User: What chemical problem does this site on a LytR/AlgR family transcriptional regulator from Eubacteriales pose for an antibody Fv?

The target: MKLICREGDVNLTKDNFVYAESELHYVSIWVLENDALQKYSLRITLDGLEKQITVSDIWRIHKSFLVNATYVKAIRRYGVNLTTGNILSVSRAKYNAIQQKYTEYNRKICK

The starting Fv: VH: DVQLQESGPSLVKPSQTLSLTCSVTGDSVTSDEWSWIRKFPGNRLEYMGFVDFDGITDYNPSLKSRISITRDTSKNQYYLDLNSVTTEDTATYYCANEDGEYWGQGTLVTVSA VL: DIVLTQSPATLSVTPGNSVSLSCRASQSIDGRLHWYQQKSHESPRLLIKYASTLMSGIPSRFSGSGSGTDFTLSINSVETEDFGMYFCQQDYGIILTFGGGTKLEIK

The predicted pose of the binder on its target:
Amino acid sequence: MKLICREGDVNLTKDNFVYAESELHYVSIWVLENDALQKYSLRITLDGLEKQITVSDIWRIHKSFLVNATYVKAIRRYGVNLTTGNILSVSRAKYNAIQQKYTEYNRKICK
Amino acid sequence: DVQLQESGPSLVKPSQTLSLTCSVTGDSVTSDEWSWIRKFPGNRLEYMGFVDFDGITDYNPSLKSRISITRDTSKNQYYLDLNSVTTEDTATYYCANEDGEYWGQGTLVTVSA
Amino acid sequence: DIVLTQSPATLSVTPGNSVSLSCRASQSIDGRLHWYQQKSHESPRLLIKYASTLMSGIPSRFSGSGSGTDFTLSINSVETEDFGMYFCQQDYGIILTFGGGTKLEIK
Repeated sequence: MKLICREGDVNLTKDNFVYAESELHYVSIWVLENDALQKYSLRITLDGLEKQITVSDIWRIHKSFLVNATYVKAIRRYGVNLTTGNILSVSRAKYNAIQQKYTEYNRKICK
Repeated sequence: DVQLQESGPSLVKPSQTLSLTCSVTGDSVTSDEWSWIRKFPGNRLEYMGFVDFDGITDYNPSLKSRISITRDTSKNQYYLDLNSVTTEDTATYYCANEDGEYWGQGTLVTVSA
Repeated sequence: DIVLTQSPATLSVTPGNSVSLSCRASQSIDGRLHWYQQKSHESPRLLIKYASTLMSGIPSRFSGSGSGTDFTLSINSVETEDFGMYFCQQDYGIILTFGGGTKLEIK
């Protein structure tokens, strides 16, 4: 899906989208390009972005974070470690549900 | 800038329902997680519960049978309902976001016959 | 429930001196301990998140330390505007809890 961002246009795929972070009226989208994270900024809410993203296995883990399940390395108490090395907060209300999603996701992709 | 303001009655009779409103400005009520906290006489703070960005709630077990937290996204408000109050529910009630960055001014509610 | 015990209950200090306020948790809460200030007739003000992260706009004379069960809020060179109540709060458990508070008052 194509997004028009402050830094330029970006085509999001299920493979290059890593996570999004809310900054009040802006959302930063972190995209994997040449094995490095690149930031693309939109004047949008995280709710608005969540409704527009058509890639599968996107999890809303926190008021401030959307994450691509493909990049989840581990679930810690109220935190998510990404394969990229980032650590993102998980909302207290979502914690048990996200642990269950992670378990199910790993079961589906194991093989 | 995000601002919160409590409103509601200052006096409630025992056995009635205490109902408070928190008006949120400067951000959408769907963009954050919102809580109610109360301060008793003697400076004891009690976390009552919250509503998350999806509208899912969680409550302090000590209040679980009596408390309800709801929101209205069109009015950009969220609410506290506390049923079957007693004089022990006399406190200053605060609305706040879950992270504790934004607090209302607080409203004193007295439960008295 | 996770109990937070704050000590002392009251701390008297002459402006210009430094103080430390203690918060002890009944079980390990890792670093999920936060500090609030509340002055008379005001709402609580978040000072420190995650034991040691100073919030934007809070004077650098405030600092926090500790992990596990023992946490400290330090105020270097107390100013007259610092007098009031200080509360610790944890969000490690399912139920958020506050400490009983420490009153910081002029000696």

Expert: The site is rich in arginine and lysine, so a binder must accommodate both positive charges and the hydrocarbon stems carrying them. All structures and binding outcomes here are computational estimates, not measurements.

H: and L: mark the binder's heavy and light chains, and target residues have no prefix. Numbering is sequential along each chain. Initially, H:D32 and H:D99 form salt bridges with K63, H:D52 and H:D54 with K94, and H:E98 with R92.

User: In the first round, is L:I94V a gain or a loss for binding?

Expert: Seemingly neither; the prediction is a wash. Both residues hydrogen-bond to R92 through their backbone, which may explain why losing a methyl group matters little. H:Y47 also gains a hydrogen bond to R92. The starting design remains the parent.

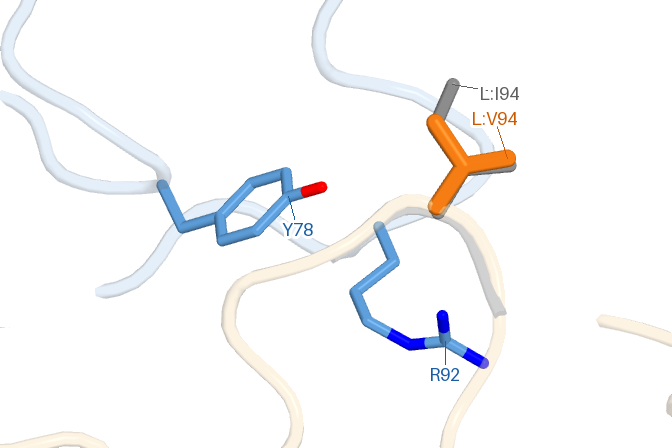
L:I94V near Y78 and R92, with the old side chain gray, the new one orange and target residues blue. In every panel, a dashed line is a polar contact in that particular model; the text counts only contacts that most of the models share.

User: After H:D54Y + H:I56L + L:R32Y + L:G93P, how well does it bind?

Expert: Far less well than before, by prediction. In the parent, H:D54 pairs with K94 and L:R32 rests against Y78, while the other two only graze the target. Losing the salt bridge may hurt, but the variant has no reliable bound model to check.

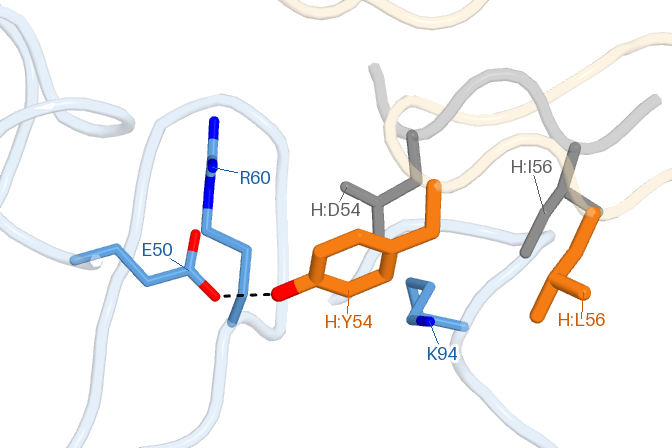
H:D54Y + H:I56L with E50, R60 and K94.

User: Is H:S31G + H:F53Y + H:D54N + L:R32T worth it?

Expert: Probably not; binding is predicted to fall sharply. This again removes an acid facing K94 and the arginine against Y78, and it adds a hydroxyl to the ring lying among R60, H62, K63 and K94. The variant's placement is uncertain, and no mutation can be singled out.

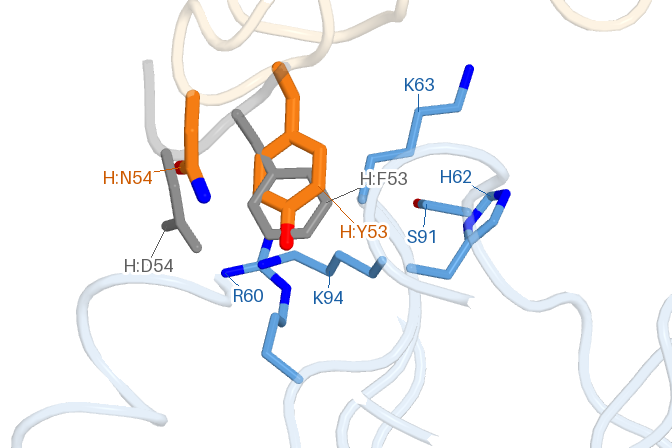
H:F53Y + H:D54N with R60, H62, K63 and K94.

User: Is H:S31E + H:F53W an upgrade?

Expert: Yes, a predicted upgrade. In CDR-H1, serine only brushes K63, whereas glutamate forms a salt bridge with R60, lies against T45 and L46, and hydrogen-bonds to the backbone of L46 and D47. A helix begins there, and such exposed amides generally suit a carboxylate.

In CDR-H2, tryptophan keeps the phenylalanine's contacts and adds I61 and S91. H:T30 also engages D47 and R60. Both mutations carry forward in the new parent.

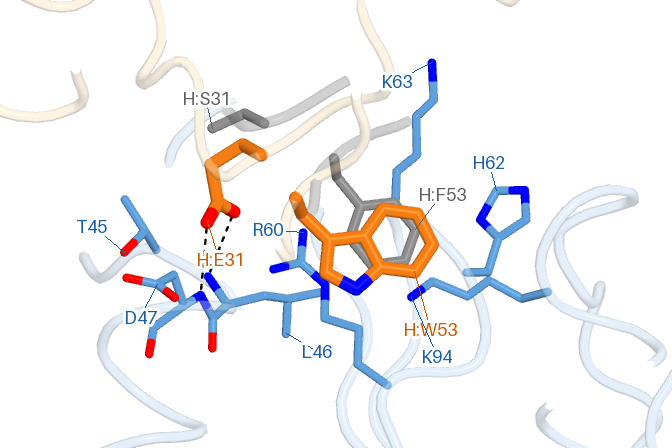
H:S31E + H:F53W with T45, L46, D47, R60, H62, K63 and K94.

User: Does H:E31N + H:W53F tend to improve or spoil binding?

Expert: It is predicted to spoil it badly. Asparagine merely skims K63, the glutamate's network and H:T30's contacts vanish, and phenylalanine gives up I61 and S91. The shorter, neutral amide seems a poor substitute for the carboxylate, though the ring changes too.

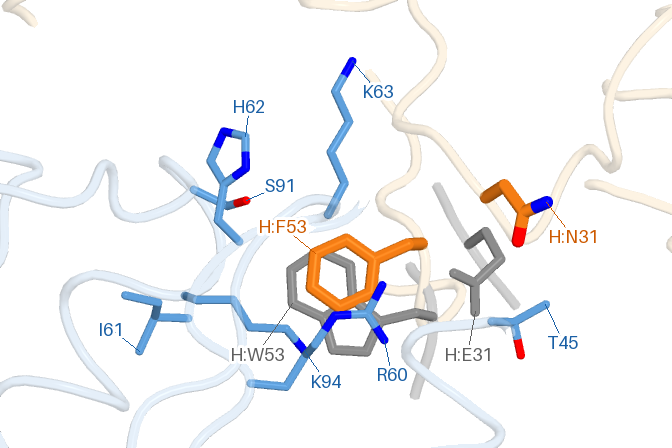
H:E31N + H:W53F with T45, R60, I61, K63 and S91.

User: What's L:I94W likely to do to binding?

Expert: Diminish it greatly, according to the prediction. This CDR-L3 residue keeps its backbone bond to R92 and now touches Y95 and N96, while L:Y92 gains contact with Y78. These added contacts do not explain the loss.

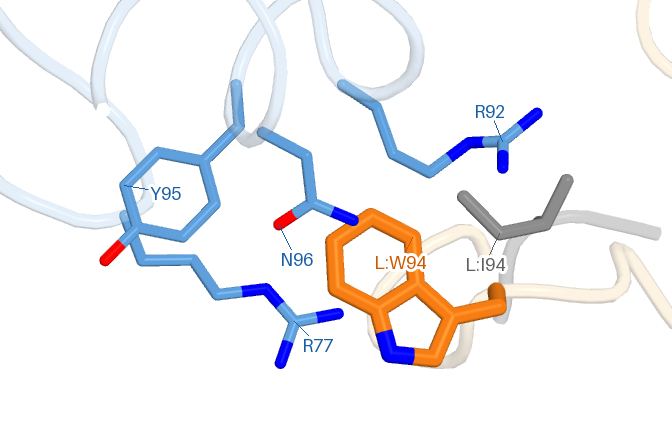
L:I94W with R77, R92, Y95 and N96.

User: Is H:E31F + L:Y92L a gain or a loss?

Expert: A large predicted loss, with no dependable bound structure. Phenylalanine cannot reproduce the glutamate's salt bridge or hydrogen bonds, which is a plausible cause. The parent's L:Y92 bonds to R77 through its backbone, so leucine's effect is harder to judge.

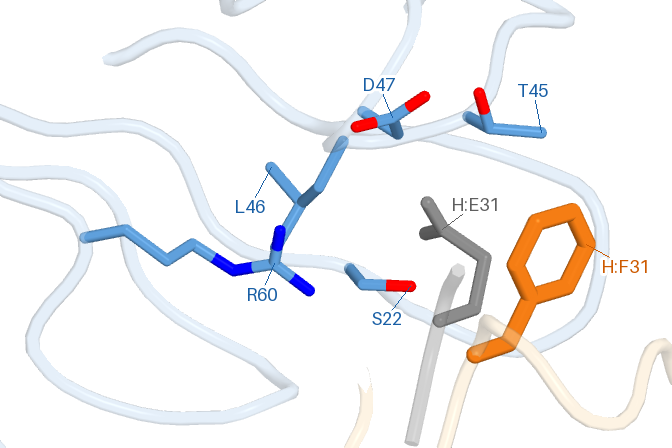
H:E31F with T45, L46, D47 and R60.

User: After H:D54Y + H:D99V, how well does it bind?

Expert: It is expected to bind much less well. The parent's aspartates pair with K94 and K63, and both replacements are neutral. Lost charge pairing is a reasonable inference, although the new contacts cannot be modelled reliably.

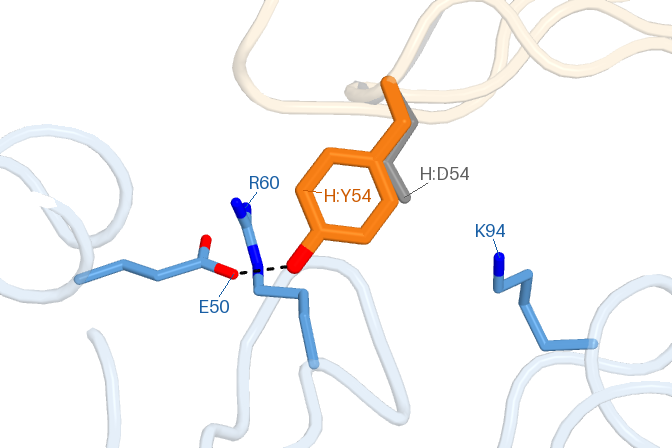
H:D54Y with E50, R60 and K94.

User: What about H:E31Y + H:W53A? Worth it?

Expert: Probably not; a steep fall in binding is predicted. Tyrosine lacks the charge that pairs with R60, and alanine cannot cover the surface beneath tryptophan. Either could matter, and no convincing complex emerges.

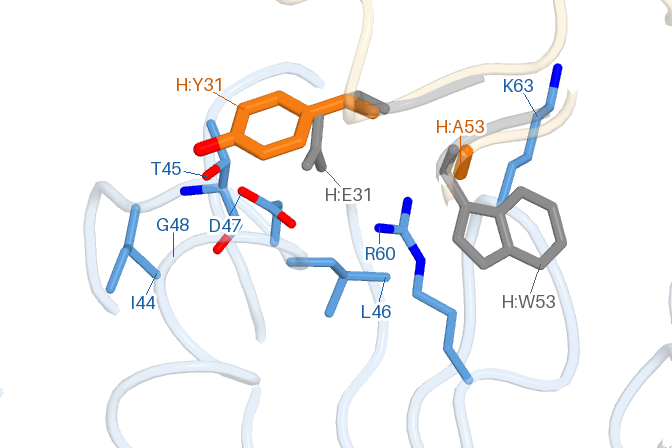
H:E31Y + H:W53A laid onto the parent's pose, with T45, L46, D47, R60 and K63.

User: Is H:E98D an upgrade?

Expert: Yes, a computed upgrade, and it becomes the parent. Both acids form a salt bridge from CDR-H3 to R92, so the contacts do not explain the gain. The shorter aspartate may give up less flexibility when it pairs.

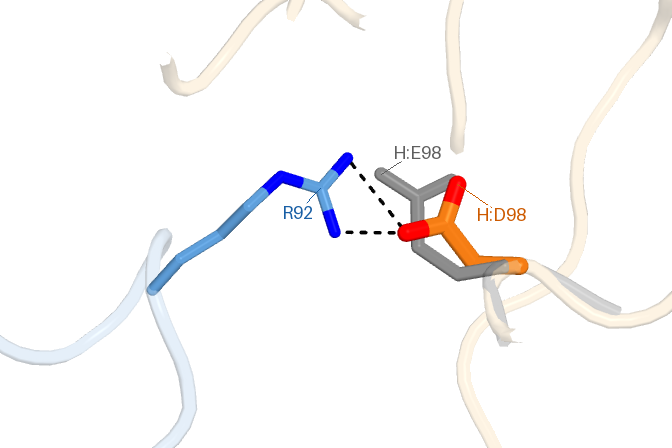
H:E98D with R92.

User: Does H:E31L + H:F50Y + H:D98G + L:Y92W improve or spoil binding?

Expert: It is expected to spoil it severely. The acids facing R60 and R92 both go, while the rings against A93 and against R77 and Y78 grow. The missing charges are plausible culprits, but there is no trustworthy pose, and the effects cannot be separated.

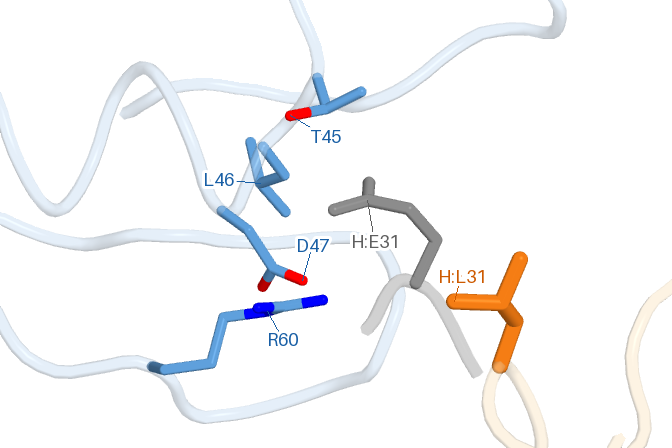
H:E31L with T45, L46, D47 and R60.

User: What's H:W53F + H:D58Y + L:D30E + L:D91S likely to do?

Expert: Enhance binding, the prediction says, so all four enter the parent. H:Y58 settles against A93, where the aspartate has no steady contact, and H:F50 shifts from A93 to R92. L:E30 and L:S91 only graze Y78 and R92, respectively. L:Y92 gains a hydrogen bond to R77, while H:E33 loses one to S91.

Phenylalanine again gives up I61 and S91. No single mutation earns the credit, but tryptophan looks dispensable here, which points toward H:E31N as the trouble in the fifth round.

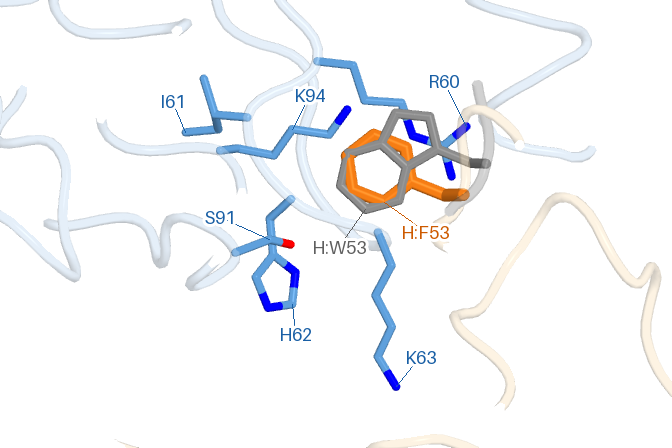
H:W53F with R60, I61, H62, K63, S91 and K94.

User: Is H:S28D + H:F53R + H:D99E + L:Y92S a gain or a loss?

Expert: A heavy loss, as predicted, with the binding geometry unresolved. Arginine would bring positive charge among R60, K63 and K94, and serine removes the ring against R77 and Y78. Either may hurt. The other mutations lengthen the acid facing K63 and alter a position with no steady contact.

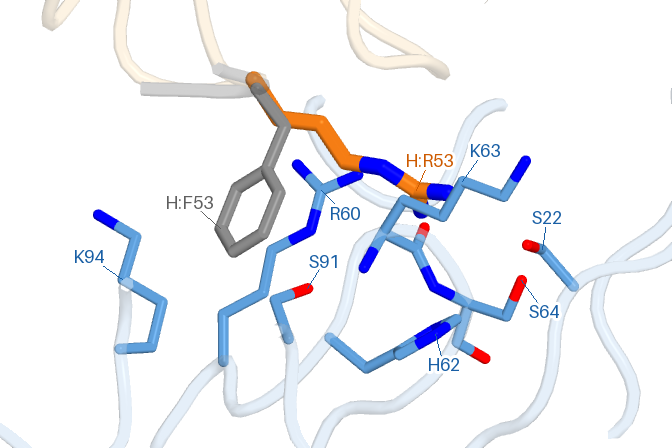
H:F53R laid onto the parent's pose, with R60, H62, K63 and K94.

User: After H:F53Q alone, how well does it bind?

Expert: Predicted binding is far weaker, and the variant cannot be placed with confidence. Phenylalanine lies against R60, H62, K63 and K94, and a flexible, polar amide probably cannot replace its flat hydrophobic face.

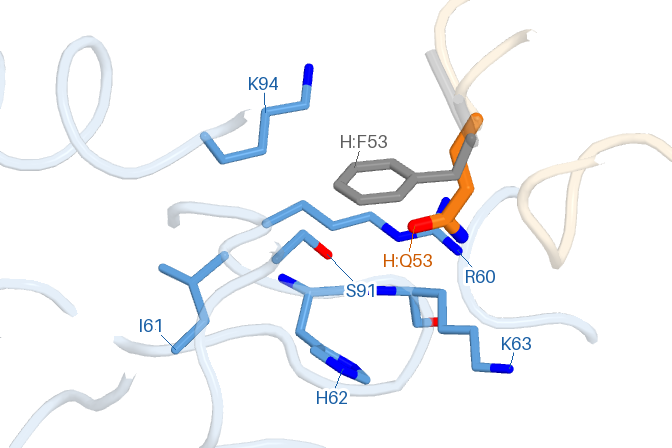
H:F53Q laid onto the parent's pose, with R60, H62, K63 and K94.

User: Is H:F53H worth it?

Expert: Probably not; binding is predicted to drop a long way. Histidine still touches R60, K63 and K94, and even hydrogen-bonds to K94, but it loses H62. The H:D52 salt bridge and H:T30's contacts disappear, and H:E31 sits close to the like-charged D47. A smaller, polar ring apparently unsettles its neighbours.

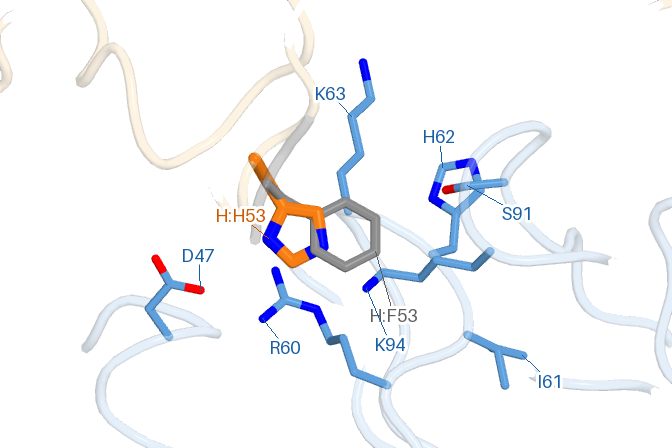
H:F53H with D47, R60, H62, K63 and K94.

User: Which design comes out best, and what does this target want?

Expert: The parent from the twelfth round, with a confidently modelled interface and far better predicted binding than the start. It carries H:S31E + H:D58Y + H:E98D + L:D30E + L:D91S.

Its sequence: VH: DVQLQESGPSLVKPSQTLSLTCSVTGDSVTEDEWSWIRKFPGNRLEYMGFVDFDGITYYNPSLKSRISITRDTSKNQYYLDLNSVTTEDTATYYCANDDGEYWGQGTLVTVSA VL: DIVLTQSPATLSVTPGNSVSLSCRASQSIEGRLHWYQQKSHESPRLLIKYASTLMSGIPSRFSGSGSGTDFTLSINSVETEDFGMYFCQQSYGIILTFGGGTKLEIK

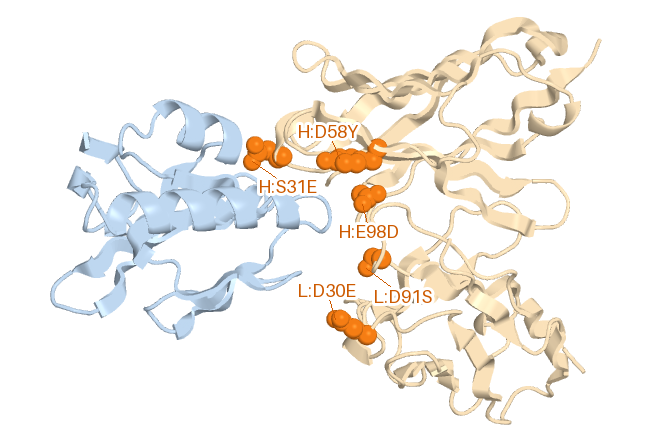
The final complex, with the target pale blue, the binder pale orange and side chains that differ from the start as orange spheres.

The predictions favor acids arranged around a hydrophobic aromatic. H:E31 meets R60 and the backbone of L46 and D47, H:D32 and H:D99 meet K63, and H:D52 and H:D54 meet K94. Opposite R92, H:D98 is preferred to glutamate. Position H:53 wants phenylalanine or tryptophan. H:F50 against R92, H:Y58 against A93, L:R32 against Y78 and L:Y92 against R77 and Y78 extend the interface, though none is tested alone.

The predictions disfavor glutamine or histidine at H:53 and tryptophan at L:94, where isoleucine or valine suffices. They also argue against removing the paired acids, although that evidence comes only from combined mutations.